User: A phenylalanine on a strand, beside an acidic helix, marks the site I'm studying on a DUF1797 domain-containing protein from Lactobacillaceae.

The target is: MTKSKLMGILNRLIAMLEDESGVEQNRRFEKDGNVACQVTLSQDKETWQLEEYQNNETFSFDDVDLVAIEVYDLLFDN

My starting nanobody, the first reference, is: EVQLVESGGGLVKPGGSLRLSCAASGFTFTDYYMAWFRQAPGKEREFVSAITDTGRTAYARSVKGRFTISRDNAKNSLYLQMNSLRAEDTAVYYCAAVGLANASIRESGFQYWGQGTLVTVSS

Computed backbone of the complex, before any changes:
């Protein structure tokens, strides 16, 4: 069975939640060799920031599932 | 028949506040994510904020910390509290709904739309 693209995104985001270093976590997601977005999780792990590079927009989420859905759309559904 | 009806728009000075409301009917409100979009003159419609059936939220950066989305499932109503308003917030504000199975924050993903309420922020 082919692994879910959304599960792959979620696994990377969950790793940010599970990091116990106390440092703000960042992950970059690429499309066609270019950075499509950057996801930042606040130090208190309550707020996600998603910066979309193509449109220079930034969104704030309080739910990892909402972040994953938008990342998926950026990478695969444009 | 699904209906989304916005209200609460008006003229306000910079730094002021408004509270928008959206009355929903014709569908099971708790089965839907709700959102606000806006369209300024000469611009494309843009995402403002969304709230899930369980109260989780998303905000555009330009409004985070100034706007608060909320919903009252008992009243089938969606709200947007807009504080610290700026001239660039001038737009027609739209209420929108998307079912849980099709969740999205992208305009093209939303199934139902209101007709809009005008907010003008001017000196």
């Amino acid at each position: 069975m082919t692994k879910s693209k959304l599960m792959g995104i979620l696994n990377r985001l969950i790793a940010m939640l599970e990091d116990e270093s106390g440092v703000e976590q960042n992950r970059r997601f690429e499309k066609d060799g270019n950075v499509a977005c950057q996801v930042t999780l606040s130090q208190d792990k309550e707020t996600w920031q998603l910066e979309e590079y193509q449109n220079n927009e930034t969104f704030s989420f309080d739910d990892v599932d909402l972040v994953a859905i938008e990342v998926y759309d950026l990478l695969f559904d444009n | 028949e699904v209906q989304l009806v916005e209200s609460g728009g008006g003229l306000v000075k910079p730094g002021g506040s408004l509270r928008l409301s959206c009355a929903a009917s014709g569908f099971t409100f708790t089965d839907y994510y709700m959102a606000w979009f806006r369209q300024a003159p000469g611009k494309e419609r843009e995402f403002v904020s969304a709230i899930t059936d369980t109260g989780r939220t998303a905000y555009a950066r330009s409004v985070k910390g100034r706007f608060t989305i909320s919903r009252d499932n008992a009243k089938n109503s969606l709200y947007l509290q807009m504080n610290s308003l700026r001239a660039e917030d001038t737009a027609v504000y739209y209420c929108a709904a998307v079912g849980l199975a099709n969740a999205s924050i992208r305009e093209s993903g939303f199934q139902y739309w209101g007709q809009g309420t005008l907010v003008t922020v001017s000196s």

How should I read the comparisons?

Advisor: Every structure and outcome here is computed, and none is confirmed by experiment. Each mutant is made from the reference, the best design so far, and compared with it. Numbering runs sequentially along each chain, with no antibody scheme, and residues are the binder's unless marked as the target's.

User: R56 in CDR2 lies against target D62 and D63, hydrogen-bonding to the former's backbone. R106 in CDR3 forms salt bridges with target E70 and D73. Should I worry that R56W with R106H might wreck binding?

Advisor: Yes, binding is predicted to worsen greatly. The mutant has no reliable placement, so its contacts are unknown. Histidine is short and mostly neutral, probably a poor partner for those acids, though tryptophan may also contribute.

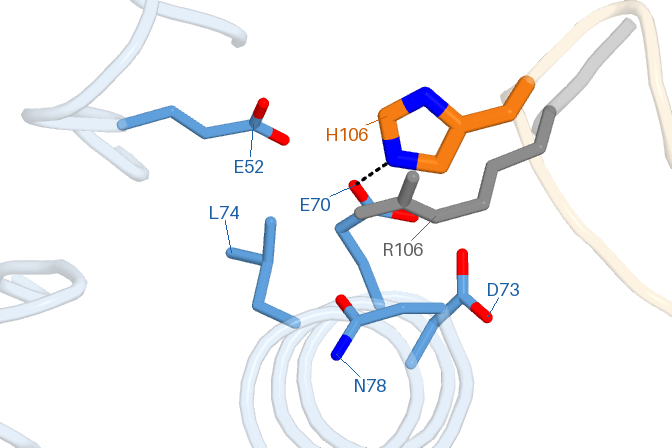
R106H, with the old side chain gray, the new one orange, and target residues including E70 and D73 blue. The close-ups each come from a single predicted structure, whose polar contacts are dashed; only those that persist from model to model count as bonds in the text.

User: I105 in CDR3 nestles against target F59, F61 and E70. Does I105L, with R56Y at the target's D62 loop, gain or lose affinity?

Advisor: It loses a great deal of predicted affinity, and no trustworthy complex emerges. Leucine's different branching may fit the aromatic patch badly, but its effect can't be separated from the tyrosine's.

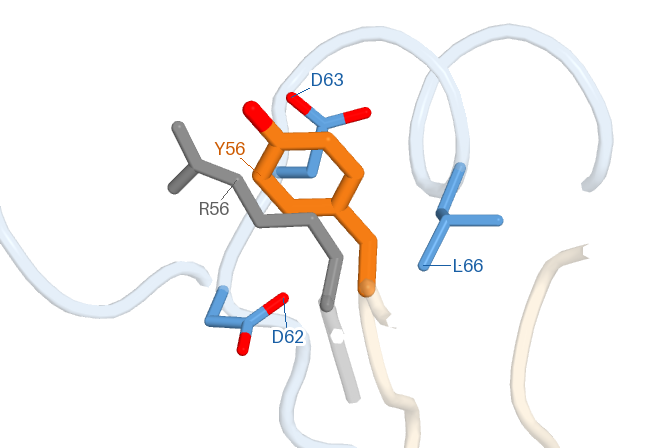
R56Y beside target D62, D63 and L66.

User: I need a binder at least as good as the reference. S104 grazes target I69 and D73, near R106's salt bridges. Does S104T with R106Y clear that bar?

Advisor: No, it is predicted to fall far short, with no dependable binding geometry. Tyrosine can't supply a positive charge to the acidic helix, a plausible cause, although S104T comes with it.

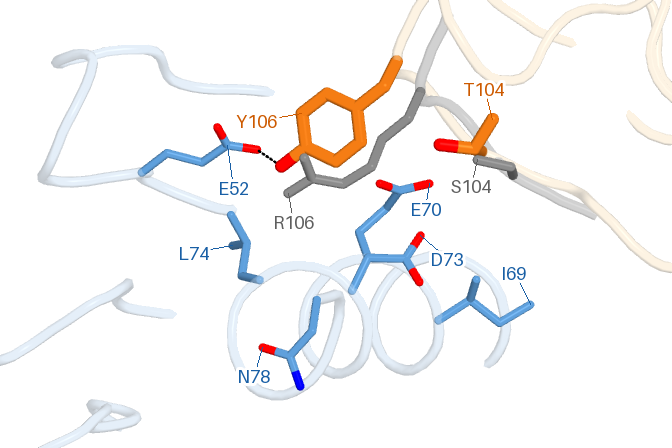
R106Y and S104T near target I69, E70 and D73.

User: Y59 pairs its backbone with that of target S60, and I105 rests on the target's phenylalanines. Tell me whether Y59R with I105A affects binding.

Advisor: It seems to: modelled binding weakens sharply, and the nanobody's position becomes uncertain. Alanine probably leaves the rings poorly covered, and the arginine may add its own cost.

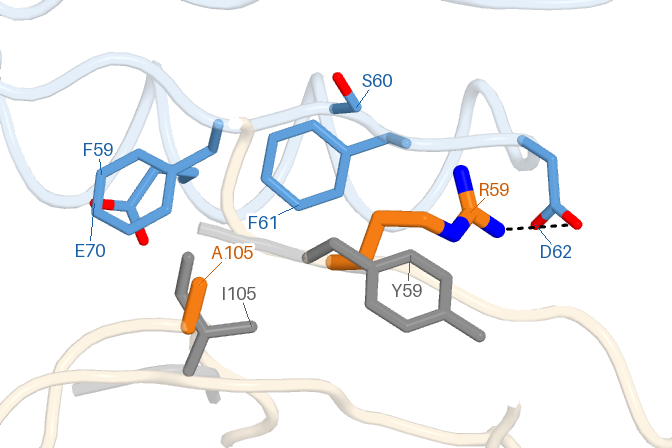
Y59R and I105A with target F59, S60, F61 and E70.

User: A58 sits against target F61, and R56 against target D62 and D63. Would binding be better or worse after R56N with A58S?

Advisor: Worse, according to the prediction, and the complex is too uncertain to read contacts from. A polar hydroxyl may suit the aromatic ring less than alanine's methyl does, but either substitution could be responsible.

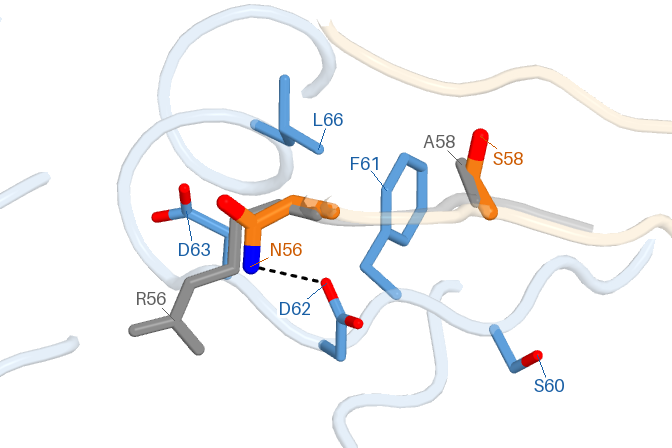
R56N and A58S near target F61, D62 and D63.

User: Y33 in CDR1 only brushes target L66. I'm worried about combining Y33F with R56S, which removes the arginine bonded to target D62's backbone. Should I be?

Advisor: No, the pair is expected to enhance binding, and this mutant becomes the reference. S56 hydrogen-bonds to target D63 and lies against it and target L66. F33 lightly touches target L66 and I69, while R106 gains packing against target E70. A small polar residue may sit more comfortably at this loop, though neither substitution is tested alone.

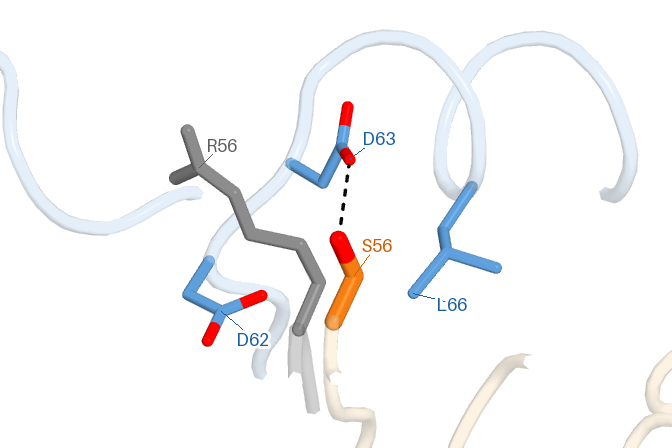
R56S beside target D62, D63 and L66.

User: G109 in CDR3 makes no lasting contact with the target. Does G109R lose or gain affinity relative to the reference?

Advisor: It gains predicted affinity and is carried forward. R109 forms salt bridges with target D73 and D77, although R106 gives up its packing against target E70. The long, positive side chain probably helps by reaching acids that glycine cannot.

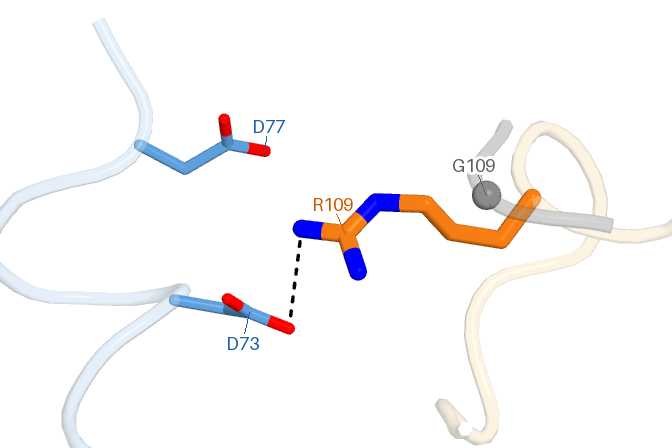
G109R with target D73 and D77.

User: T52 in CDR2 leans on target L66, while A101 in CDR3 has no stable contact. Is T52S with A101I at least as good as the reference?

Advisor: Yes, it roughly matches it in the predictions, so the reference stays. Neither new residue holds a contact, suggesting that threonine's packing here is dispensable.

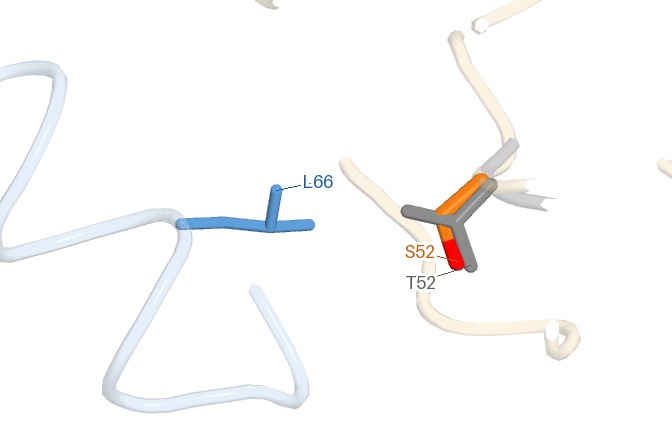
T52S beside target L66.

User: Does T52I, replacing that same threonine against target L66, affect binding?

Advisor: It seems to: predicted binding weakens. I52 only skims target L66, despite being more hydrophobic. Since serine is tolerated, this position may need a small side chain or a hydroxyl.

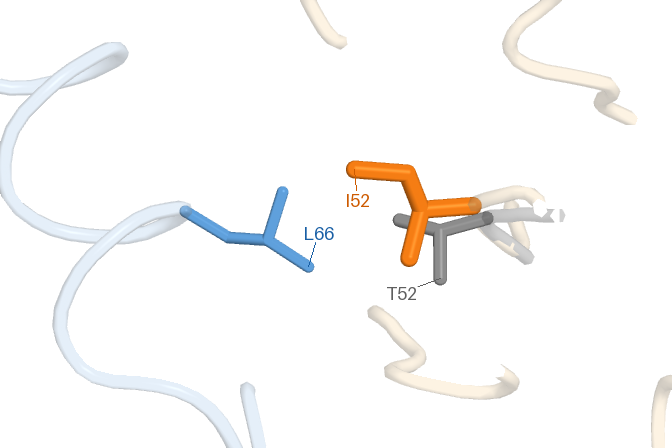
T52I beside target L66.

User: G55 just reaches target D62, and S104 now hydrogen-bonds to target E70. Is binding better or worse after G55R with S104Y?

Advisor: Worse, as modelled. R55 remains marginal at target D62. Y104 lies against target F61 and L66, with a backbone hydrogen bond to target E70. A103 gains packing against target D73, but F33 loses its own against target L66. Tyrosine may crowd its neighbours, or the CDR2 turn may need glycine's flexibility.

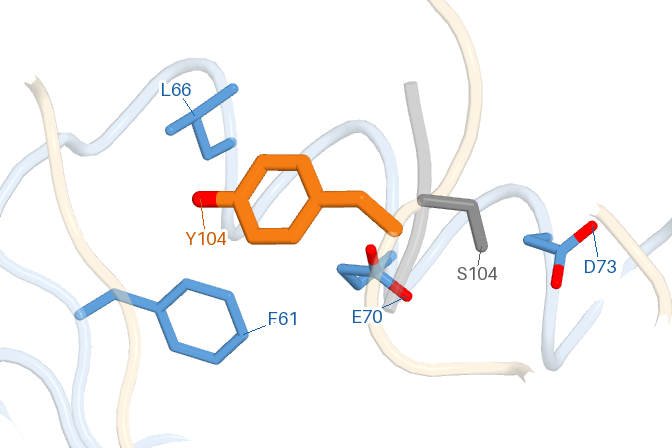
S104Y among target F61, L66, E70 and D73.

User: S104G removes the hydroxyl that bonds to target E70. Should I fear for binding?

Advisor: No, it seems to leave predicted binding about the same, and the reference is kept. G104 merely grazes target I69, and R109 loses its salt bridge to target D77. Apparently neither that bridge nor the serine's bond is essential.

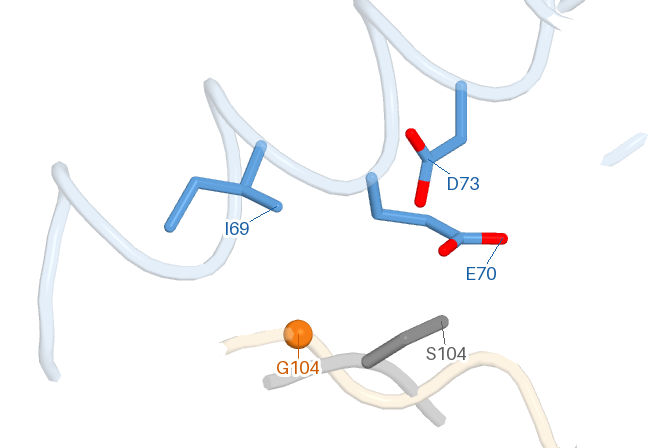
S104G near target I69, E70 and D73.

User: S56 touches and hydrogen-bonds to target D63, while A101 has no regular partner. Does S56G with A101I gain or lose affinity?

Advisor: Neither gain nor loss is predicted, so the reference stands. G56 makes faint contact with target D62, D63 and L66, and I101 stays unengaged. Smallness may matter more at position 56 than the hydrogen bond does.

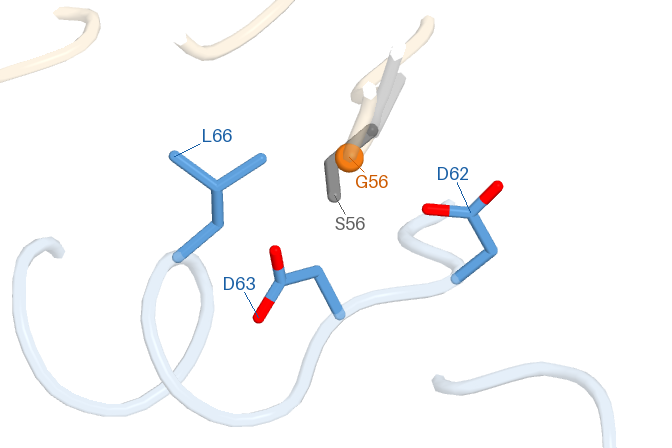
S56G beside target D62, D63 and L66.

User: Y59 bonds backbone to backbone with target S60, and S108 in CDR3 has no persistent contact. Does Y59F with S108R at least equal the reference?

Advisor: Yes, it is predicted to surpass it, and both substitutions enter the reference. Binder F59 keeps the backbone bond, and R108 forms a salt bridge with target D73. R106 gains a bridge to target E52 while losing its packing against target D73. Extra charge pairing is a plausible reason, but the two substitutions' shares are unresolved.

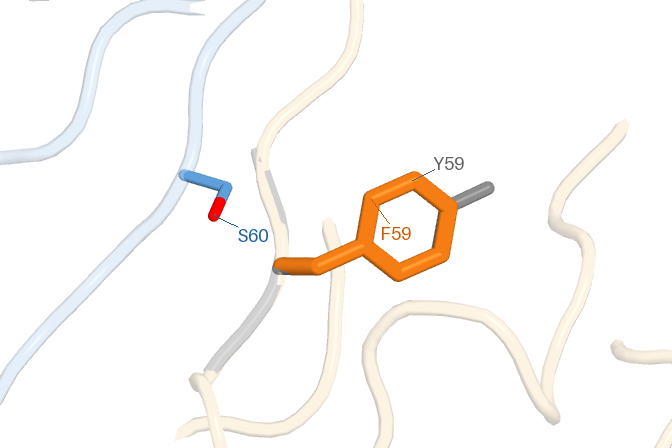
Y59F beside target S60.

User: T57 in CDR2 hydrogen-bonds to target D62 through both backbone and side chain. R106 now bridges target E52, E70 and D73. Tell me whether T57L with R106G affects binding.

Advisor: It appears to: computed binding weakens greatly. L57 keeps the backbone bonds and rests against target D62, but lacks the side-chain bond. G106 scarcely reaches target E70. Losing the hydroxyl and losing the salt bridges may both be costly.

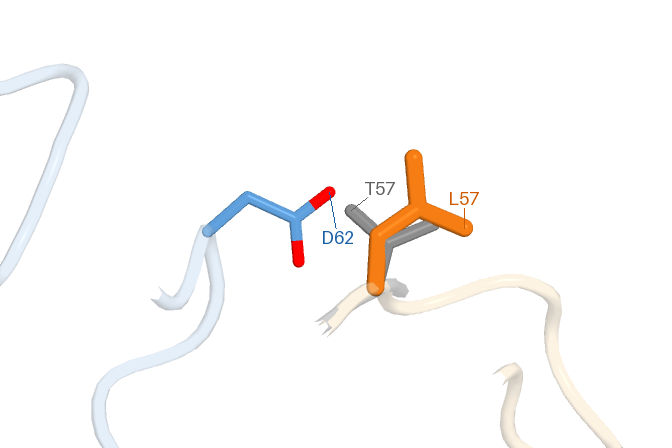
T57L beside target D62.

User: S104 bonds to target E70. I105 packs against target F59, F61 and E70, with a backbone hydrogen bond to that glutamate. Would S104G with I105L bind better or worse?

Advisor: Worse, the prediction suggests. G104 brushes target I69, and L105 retains only target F61. R106 and R108 lose their salt bridges to target D73, though R106 gains packing there and on target E70. Since S104G alone is neutral in an earlier reference, leucine is the likelier cause. Isoleucine's shape may help position the loop's arginines.

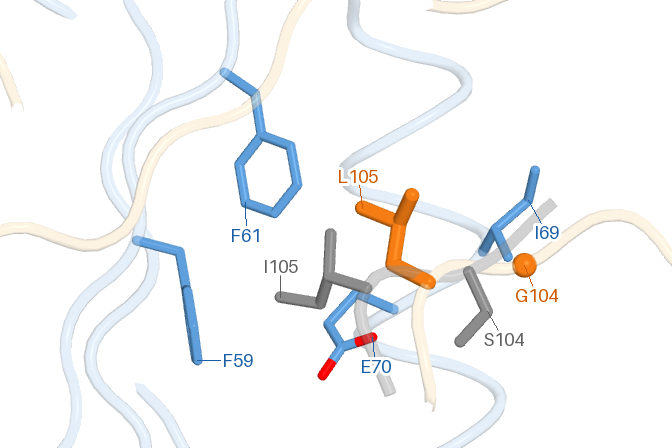
I105L and S104G with target F59, F61, I69 and E70.

User: T57P replaces the threonine that hydrogen-bonds to target D62. Should I worry about it wrecking binding?

Advisor: Yes, binding is predicted to worsen severely. P57 touches target D62 and keeps the backbone-to-backbone link, but its other hydrogen bonds vanish. S56 also loses its bond to target D63, while K64 gains one to target S60. Proline has neither an amide hydrogen nor a hydroxyl to offer the aspartate, which probably explains the loss.

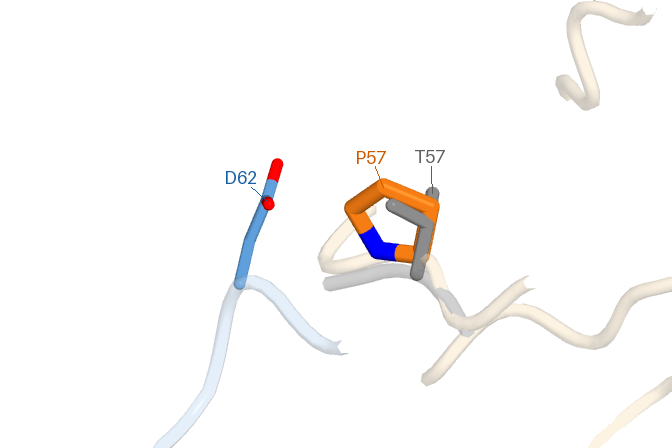
T57P beside target D62.

User: With T57 bonded to target D62 and R108 bridging to target D73, does T57K plus R108H lose or gain affinity?

Advisor: It is expected to lose a lot. K57 keeps the backbone bonds but forms no side-chain bond or salt bridge with target D62, and H108 has no lasting contact. Both may contribute, and a positive charge near an acid seems of little use without suitable geometry.

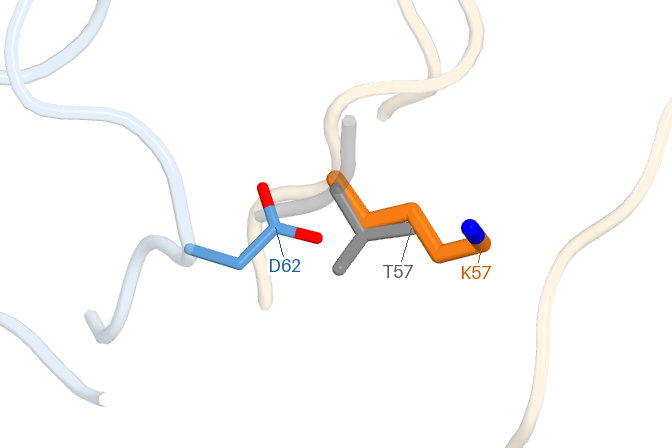
T57K beside target D62.

User: S56 bonds to target D63, and A58 rests on target F61. Does S56A with A58E meet the reference's standard?

Advisor: No, predicted binding falls far short, and no credible docked arrangement appears. Since position 56 tolerates glycine, suspicion falls mainly on glutamate, which would push a larger, negative group against an aromatic ring on an acidic surface.

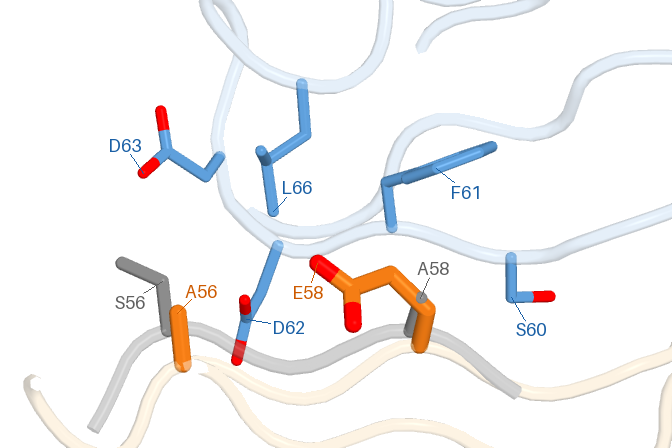
A58E and S56A near target F61, D62 and D63.

User: A103 lightly touches target I69 and E70, and I105 covers target F59 and F61. Does A103D with I105H affect binding?

Advisor: It seems to: modelled binding weakens drastically, leaving no reliable contacts to inspect. Aspartate could be repelled by target E70, and polar histidine could fit the phenylalanines poorly.

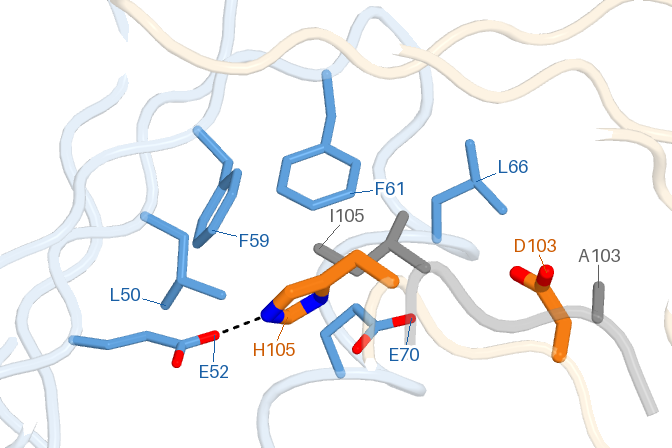
I105H and A103D near target F59, F61 and E70.

User: Which design comes out best overall?

Advisor: The one carrying Y33F, R56S, Y59F, S108R and G109R. Its interface is confidently modelled, and it is predicted to bind far better than the start.

Its sequence is: EVQLVESGGGLVKPGGSLRLSCAASGFTFTDYFMAWFRQAPGKEREFVSAITDTGSTAFARSVKGRFTISRDNAKNSLYLQMNSLRAEDTAVYYCAAVGLANASIRERRFQYWGQGTLVTVSS

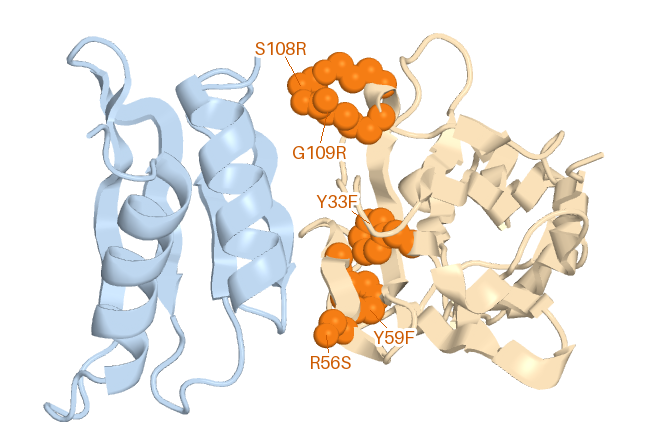
The whole final complex, with the target pale blue, the binder pale orange and side chains that differ from the start as orange spheres.

User: What does this target want from a binder?

Advisor: The predictions favor backbone pairing along its strand, a close hydrophobic fit over its phenylalanines and positive charge facing its acidic helix. Binder T57, F59 and R61 pair with the backbones of target D62, S60 and T58, and threonine's hydroxyl adds a bond that none of its tested replacements makes. Binder F47, A58, A60 and I105 cover target F59 and F61, with alanine apparently preferred at 58 and isoleucine at 105. Arginines at 106, 108 and 109 together reach target E52, E70, D73 and D77.

They also favor small residues at binder positions 52, 56 and 104. They argue against proline at 57 and isoleucine at 52 and, less directly because those substitutions come in pairs, against removing R106, reshaping I105 or placing acids at 58 or 103.